Researcher: The target is UDP-N-acetylglucosamine 2-epimerase from an unclassified Helicobacter. Its site is a mostly helical surface, and the binder is a nanobody, numbered sequentially rather than by an antibody scheme.

Target: MKNLLFIFGTRPEAIKLAPVILEFKKYPQIYNIIICNTEQQKELSHKALSFFGLEADINLGVMVENQSLSSLQARILVKLEEVFKNHKIDGVFIQGDTMSVFAGALSCFYHKADIFHIEAGLRSYDLLEPFPEEAIRQMVSRITTLHFAPTKKSAKSLKKEGISKDKIYQVGQTGIDALSLLNKKALQNATKFWKSKSVDVIGGGGYSINYCS

Starting binder: QVQLVETGGGLVQAGGSLRLSCAASGRTLSSYVVAWFRQAPGTEREFVALILGEWFTKYADSVKGRFVISRDNDKNMAYLQMNSLKSEDTAIYYCGAGDFDDVIGSIDASEIAYWGQGTQVTVSS

Predicted complex (target, then binder):
Amino acid sequence: MKNLLFIFGTRPEAIKLAPVILEFKKYPQIYNIIICNTEQQKELSHKALSFFGLEADINLGVMVENQSLSSLQARILVKLEEVFKNHKIDGVFIQGDTMSVFAGALSCFYHKADIFHIEAGLRSYDLLEPFPEEAIRQMVSRITTLHFAPTKKSAKSLKKEGISKDKIYQVGQTGIDALSLLNKKALQNATKFWKSKSVDVIGGGGYSINYCS
Amino acid sequence: QVQLVETGGGLVQAGGSLRLSCAASGRTLSSYVVAWFRQAPGTEREFVALILGEWFTKYADSVKGRFVISRDNDKNMAYLQMNSLKSEDTAIYYCGAGDFDDVIGSIDASEIAYWGQGTQVTVSS
């Protein structure tokens, strides 16, 4: 049983992660799913989850009016410590380049959980534009285990930055049609990654997940 | 730009079935959320079902387990299979198409960009 954490705080993140959550929920014998909403956009992210028939297991409630980026990051990190105390997390799915994404990735890295980044590899190569998203997404890539890149350009950017080709998966943009492919690739490659770790240690005994479209 | 035409309505006895079709022209439905709404006399249009891509469907509680939405992107068609029909299902049924981002926030008739003309479904008791 692998414990998977999904961390987001905004409507776009919730929308892009929800289909991945739904795909993993088809395999409850293998994956235990924990949905964590930082509530960076509380009502909007909740409505997005509710559209897909999902509800967060954990709501962090991190927004305070006029808080600094540093204060927001610190608040998310501190609140996530309770999540890791109460749950053994094997891996996390994050999407995009918000503070919820960065703090989520850092928390998972500190607790030695694997990090799976959806919409990985977007770059402007100007750290101040967009601010702070460019710096965040570059830093997240440094600690990410598997990268799900939306375009050939983003995949090439990750390779140029020294990320191994076997850790980068090009999954296409996030149109309605592309969401189905993303879901299956995320499931397939996370499963394959953990099976290869089990085979190396135990000499076999894992199992296969068959994908049919 | 997208033009939608519903067919398949008619008169049916309670407990019967009908299959509604929604034919699109002008642009492909594959990039839209497709939804069915219905309107009985003196009421607002109410949500019935939607389909997102080929993988996600959502239904109003009143039709769950009886209605099935589907689509055929090769034919640029969407369908609503209506089973175990009840007299309260009597309405004009409208096919609609909307942008993913608009519809996800709210399942509301105001978020639908394109509508068909509607097809009458009458369920006799």

Modeller: Every structure and outcome here is a computed prediction, not a laboratory measurement. Initially, the binder's CDR2 and CDR3 loops cover a hydrophobic patch including target I15, F51, F52 and I176, with target R11 alongside.

Researcher: Call the best design so far the parent. For binding, is the first trial, Y32F+L50D+F56W+I104L, an upgrade or a downgrade?

Modeller: A large predicted downgrade, with no reliable placement on the target. Binder L50, F56 and I104 all rest against target F51 in the parent. Burying aspartate there is probably costly, though no mutation is tested alone.

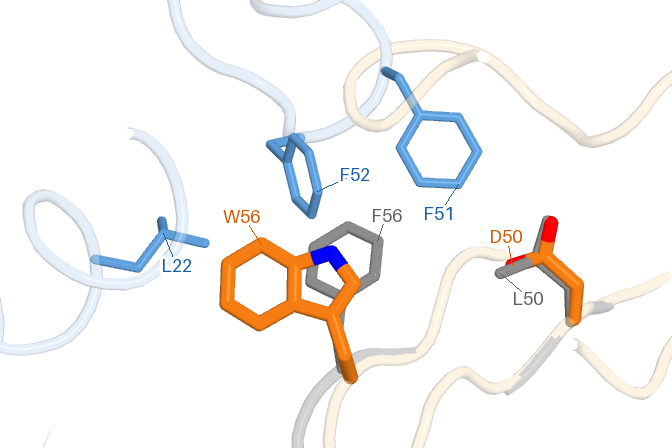
Binder F56W+L50D overlaid on the parent's pose near target L22, F51 and F52, with old side chains gray, new ones orange and target residues blue. These views use one predicted model apiece and draw its polar contacts as dashes; the discussion ignores those that don't recur across predictions.

Researcher: Is Y32K+L50Y+L52Y+I107H worth making?

Modeller: Probably not; predicted binding falls sharply, and the pose becomes uncertain. Binder L50 and I107 originally meet target F51, while binder L52 meets target F52 and I176. Bulkier, more polar rings may fit that patch poorly.

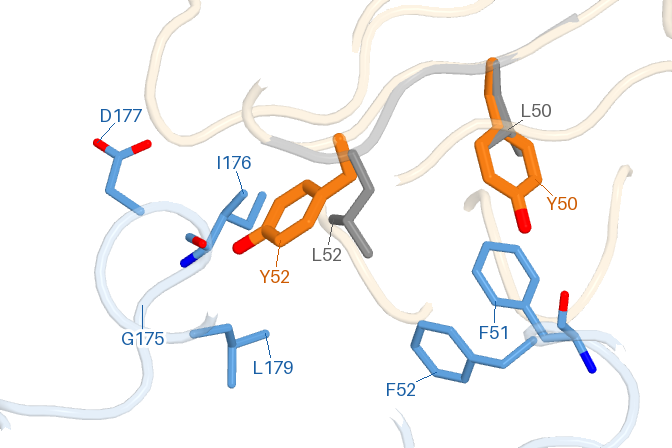
Binder L52Y+L50Y overlaid on the parent's pose near target F51, F52 and I176.

Researcher: Does L50Y+G53I+W55F push affinity up or down?

Modeller: Far down, in the prediction. In the parent's CDR2, W55 covers target P19, F52, L179 and S180, and binder G53 grazes target I176. Enlarging binder positions 50 and 53 may crowd the interface, but there is no trustworthy pose to check.

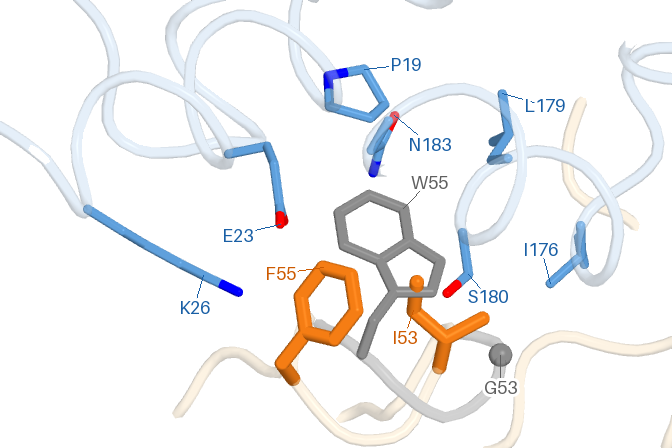
Binder W55F+G53I overlaid on the parent's pose near target P19, I176 and L179.

Researcher: How does S31G+L50P+F56P+I104R compare with the parent?

Modeller: It is expected to underperform badly, with no convincing fit. The prolines could distort CDR2, and arginine brings charge where binder I104 lies against target I15, F51 and F52.

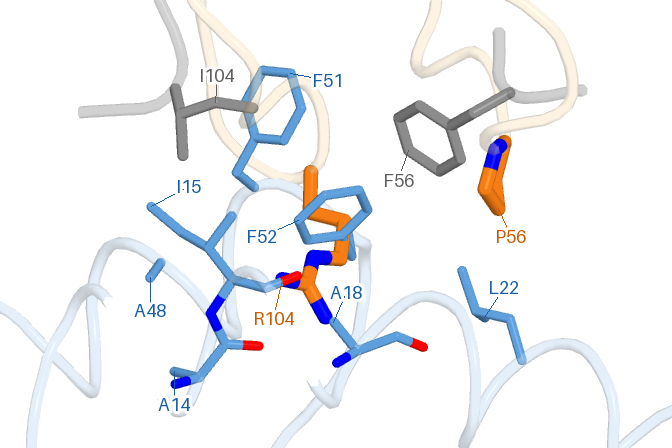
Binder I104R+F56P overlaid on the parent's pose near target I15, L22, F51 and F52.

Researcher: Characterise the outcome of S30H+K58Y+D101W.

Modeller: Severely impaired predicted binding, without a dependable pose. In the parent, binder K58 hydrogen-bonds to the backbone of target F51, and binder D101 forms a salt bridge with target R11. Tryptophan cannot supply that charge, which may contribute.

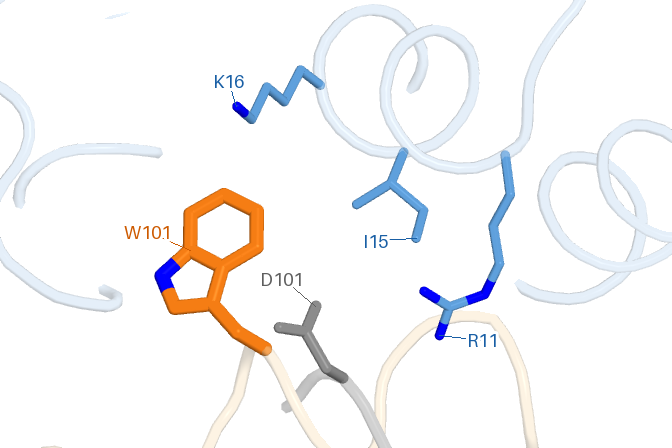
Binder D101W beside target R11, I15 and K16.

Researcher: Does L50V+K58M+I104F+G105Q retain less affinity than the parent?

Modeller: Yes, far less is predicted, and its placement is unresolved. Methionine lacks the amine binder K58 offers the target backbone, while reshaping binder L50 and I104 may spoil the fit around target F51.

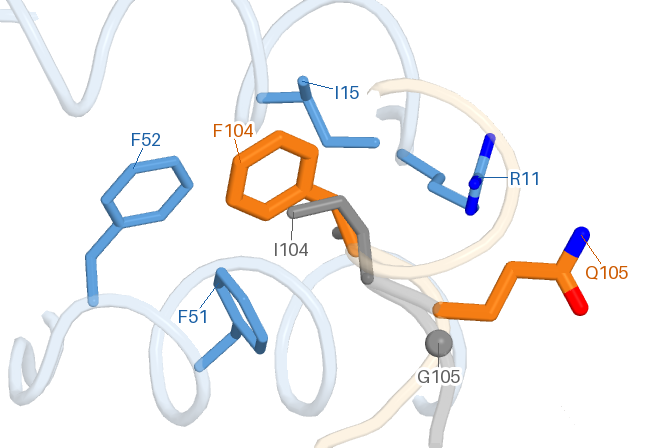
Binder I104F+G105Q beside target R11, I15, F51 and F52.

Researcher: Is L52V+W55F+G105E an upgrade or a downgrade?

Modeller: A predicted upgrade, and it becomes the parent. Binder G105 only brushes target R11 and K47, whereas glutamate forms salt bridges with both, plus a backbone hydrogen bond to K47. Binder F55 keeps the tryptophan's partners, and binder V52 trades target F52 for F51 while keeping I176. Binder E54 also gains a backbone hydrogen bond to target S180. Charge pairing plausibly helps, although its contribution is not isolated.

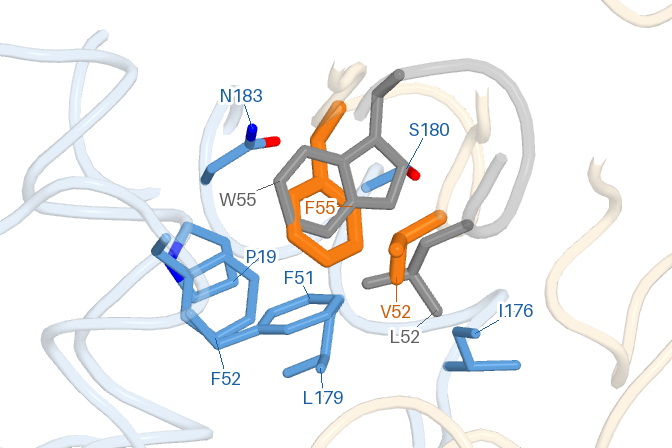
Binder W55F+L52V beside target P19, F51, F52 and I176.

Researcher: What about E54D+D99N+F100L? Worth it?

Modeller: Probably, yes. A gain in binding is predicted, and these mutations carry forward. Binder D54 keeps the backbone bond to target S180, adding another hydrogen bond there and a salt bridge to target K184, so the shorter acid may be better positioned. Binder L100 gives up target I15 but keeps F51, F52 and I176. Binder position 99 has no stable contact either way, while binder S30 gains a hydrogen bond to target D177.

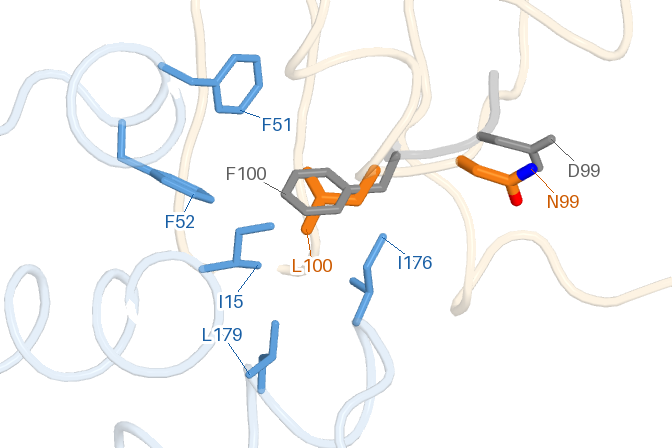
Binder F100L+D99N with target I15, F51, F52 and I176.

Researcher: Which way does D54E+F55W+L100F move affinity?

Modeller: Down, according to the prediction. The larger rings reach further, binder W55 to target L22 and F52, and binder F100 to target I15. Yet binder E54 loses target S180 and K184, and binder S30 loses target D177. The added bulk apparently cannot repay those polar links.

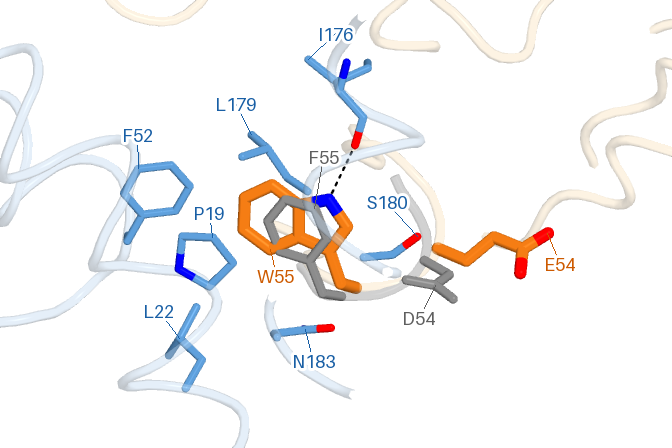
Binder F55W+D54E with target P19, L22, F52 and S180.

Researcher: Evaluate S31E+D101E+V103L+E111K against the parent.

Modeller: It is predicted to outperform the parent, and replaces it. Binder E101 holds target R11 just as aspartate does. Binder position 31 still skims target I176, position 111 makes no lasting contact, and binder L103 touches target F51 less than valine does. Binder K58 gains a hydrogen bond to the backbone of target S50, while binder L100 loses target I176. These contacts do not clearly explain the gain.

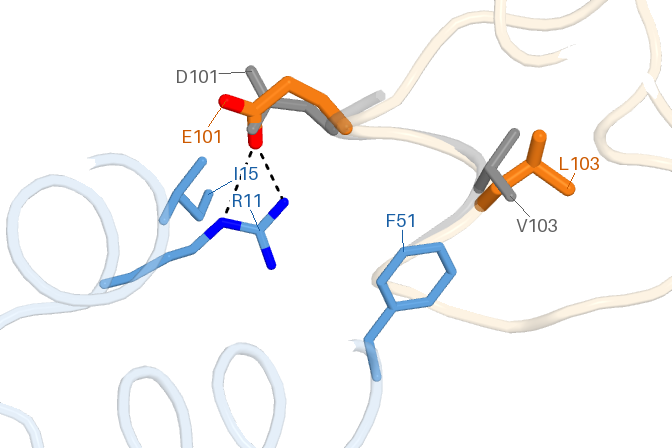
Binder D101E+V103L beside target R11, I15 and F51.

Researcher: How would you characterise L50K+F55S+L100Y?

Modeller: Greatly impaired binding is predicted, with no credible pose. All three binder positions normally meet hydrophobic target residues, including P19, F51 and F52. Adding charge, removing a ring and introducing a hydroxyl probably suit that surface poorly.

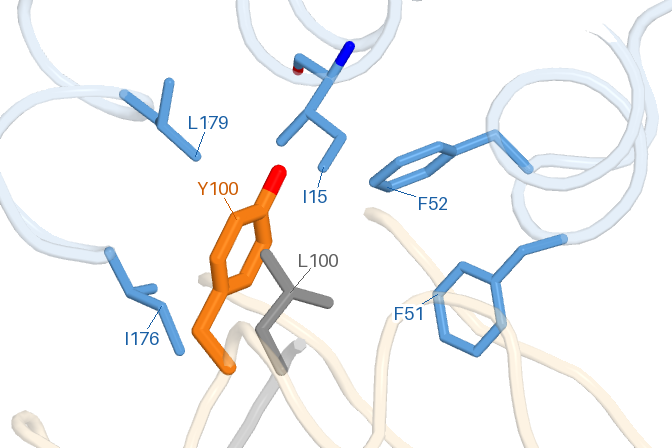
Binder L100Y overlaid on the parent's pose near target I15, F51 and F52.

Researcher: Does Y32H+F55E+E105D hold less affinity than the parent?

Modeller: Yes, its computed affinity is lower. Binder E55 exchanges the ring's packing against target P19, I176, L179 and S180 for salt bridges to target K26 and K184, close to the like-charged target E23. Binder D54 loses its bridge to target K184, and binder D105 its bridge to target K47. The new charge pairs seem a poor trade.

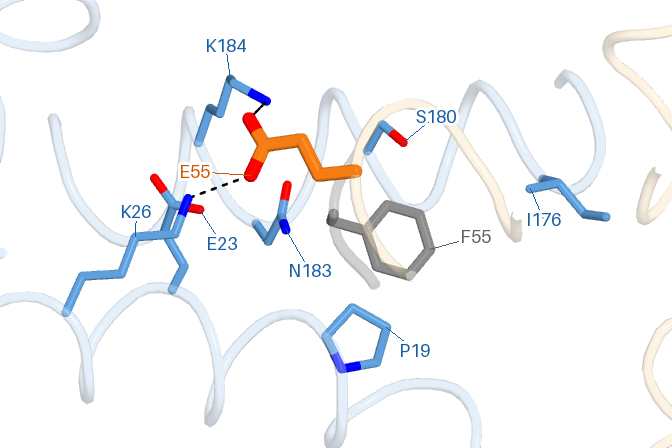
Binder F55E among target P19, E23, K26 and K184.

Researcher: Would Y32V+G53W+F56I be an upgrade or a downgrade?

Modeller: A steep downgrade, as modelled. Unlike glycine, binder W53 spreads across target I15, P19, F52, I176 and L179. However, binder V52, D54 and F55 lose their respective links to target I176, K184 and L179, and binder I56 misses target F51. The tryptophan may make room at its neighbours' expense.

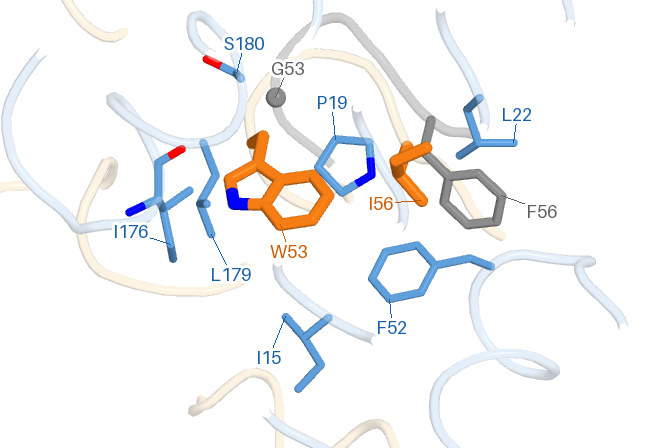
Binder G53W+F56I beside target I15, P19, L22, F52 and I176.

Researcher: Is Y32D+L103D+E105D worthwhile?

Modeller: Probably not; a large fall in binding is predicted. Binder D105 loses the bridges to target R11 and K47, and binder D103 loses leucine's light touch on target F51. Binder L100 also shifts from target F51 and F52 to I15 and I176. Clustered acids may unsettle CDR3.

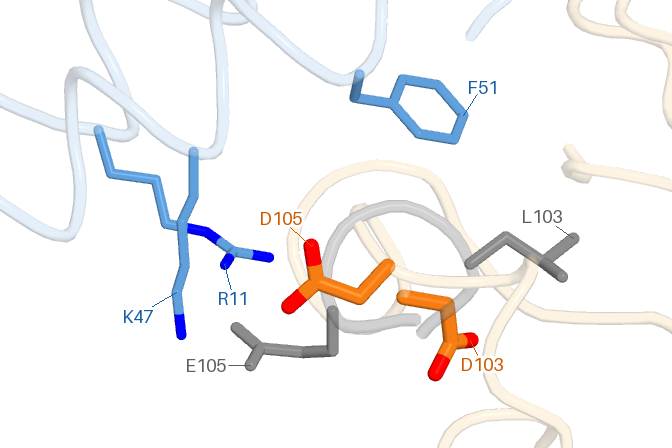
Binder E105D+L103D with target R11, K47 and F51.

Researcher: Does Y32S+V52L+E101T send affinity up or down?

Modeller: Down is the prediction. Binder T101 merely grazes target R11, losing glutamate's salt bridge and backbone hydrogen bond, which is a plausible cause. But binder L52 also switches from target F51 to F52, and binder L100 loses that same F52, so packing may contribute.

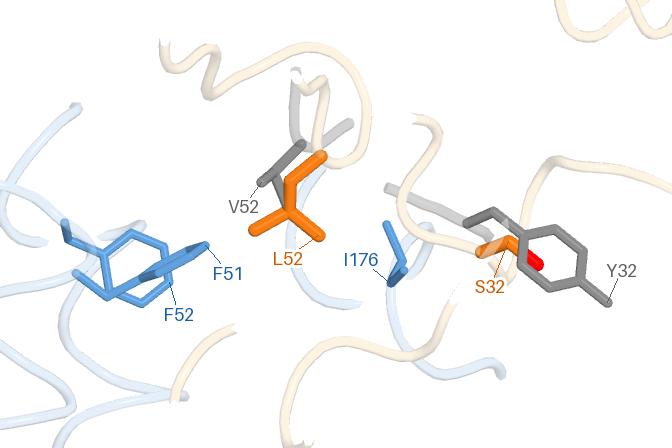
Binder V52L+Y32S with target F51, F52 and I176.

Researcher: How does V33Y+F56I+E105D fare against the parent?

Modeller: It probably underperforms by a wide margin. Binder I56 keeps target F52 but loses L22 and F51, and binder L50 also leaves target F51. Binder D105 retains the salt bridges here, and binder position 33 still hardly reaches target I176. That suggests the missing ring matters, without isolating it.

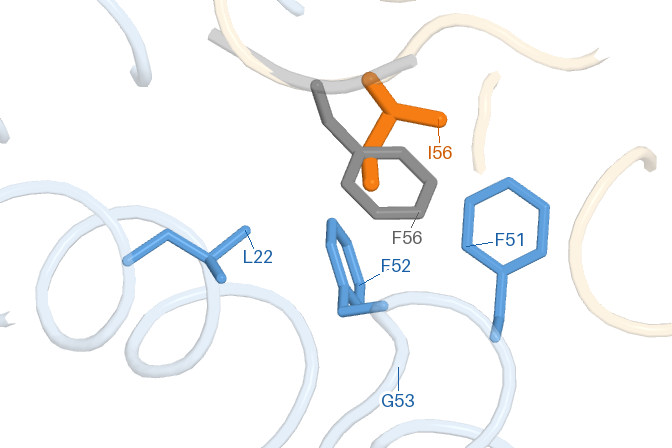
Binder F56I beside target L22, F51, F52 and G53.

Researcher: What is the binding outcome of V52F+F55L+L100R+E101S?

Modeller: Heavily impaired, by prediction, with no reliable arrangement. Arginine puts charge where binder L100 meets target F51 and F52, and serine removes the acid paired with target R11. Resizing binder V52 and F55 could also disturb packing around target I176.

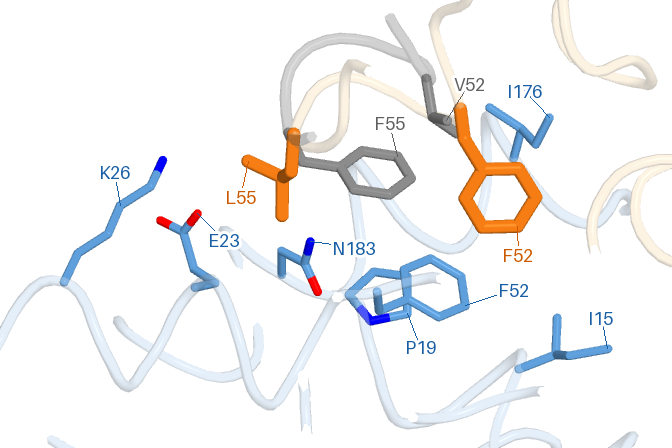
Binder F55L+V52F with target P19, F52 and I176.

Researcher: Which design comes out best overall?

Modeller: The one combining L52V+W55F+G105E, E54D+D99N+F100L and S31E+D101E+V103L+E111K. Its predicted binding is far better than the start's, and its interface is confidently modelled.

Final binder: QVQLVETGGGLVQAGGSLRLSCAASGRTLSEYVVAWFRQAPGTEREFVALIVGDFFTKYADSVKGRFVISRDNDKNMAYLQMNSLKSEDTAIYYCGAGNLEDLIESIDASKIAYWGQGTQVTVSS

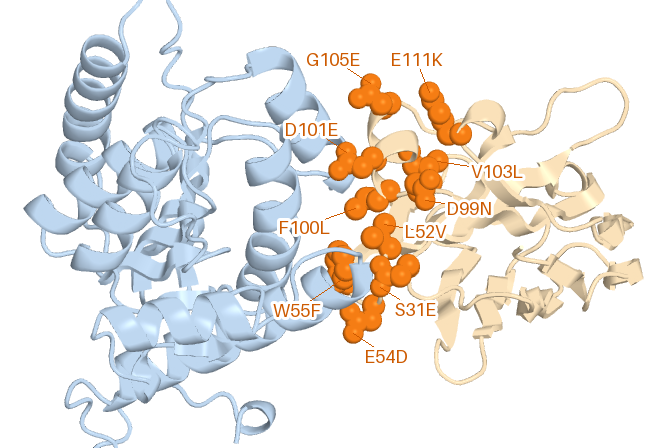
The whole final complex, with the target pale blue, the binder pale orange and side chains that differ from the start as orange spheres.

Researcher: So what does this target want from a binder?

Modeller: The predictions favor a closely fitted hydrophobic centre. Binder L50, V52, L100, I104 and I107 gather aliphatic side chains around target F51. Binder F56 supplies a ring against target L22, F51 and F52, and binder F55 another against target P19, I176 and L179.

Around that centre, they favor acids facing the target's positive charges: binder D54 with target K184, binder E101 with target R11, and binder E105 with target R11 and K47. Hydrogen bonds join binder S30 to target D177, and binder K58 to the backbone of target S50 and F51.

They disfavor variants that put charge or proline into the centre, enlarge binder G53, remove the ring at binder position 55 or 56, or drop the acid at 101. Every variant replacing binder L50 fares far worse. Because the mutations come in groups, these preferences remain inferences.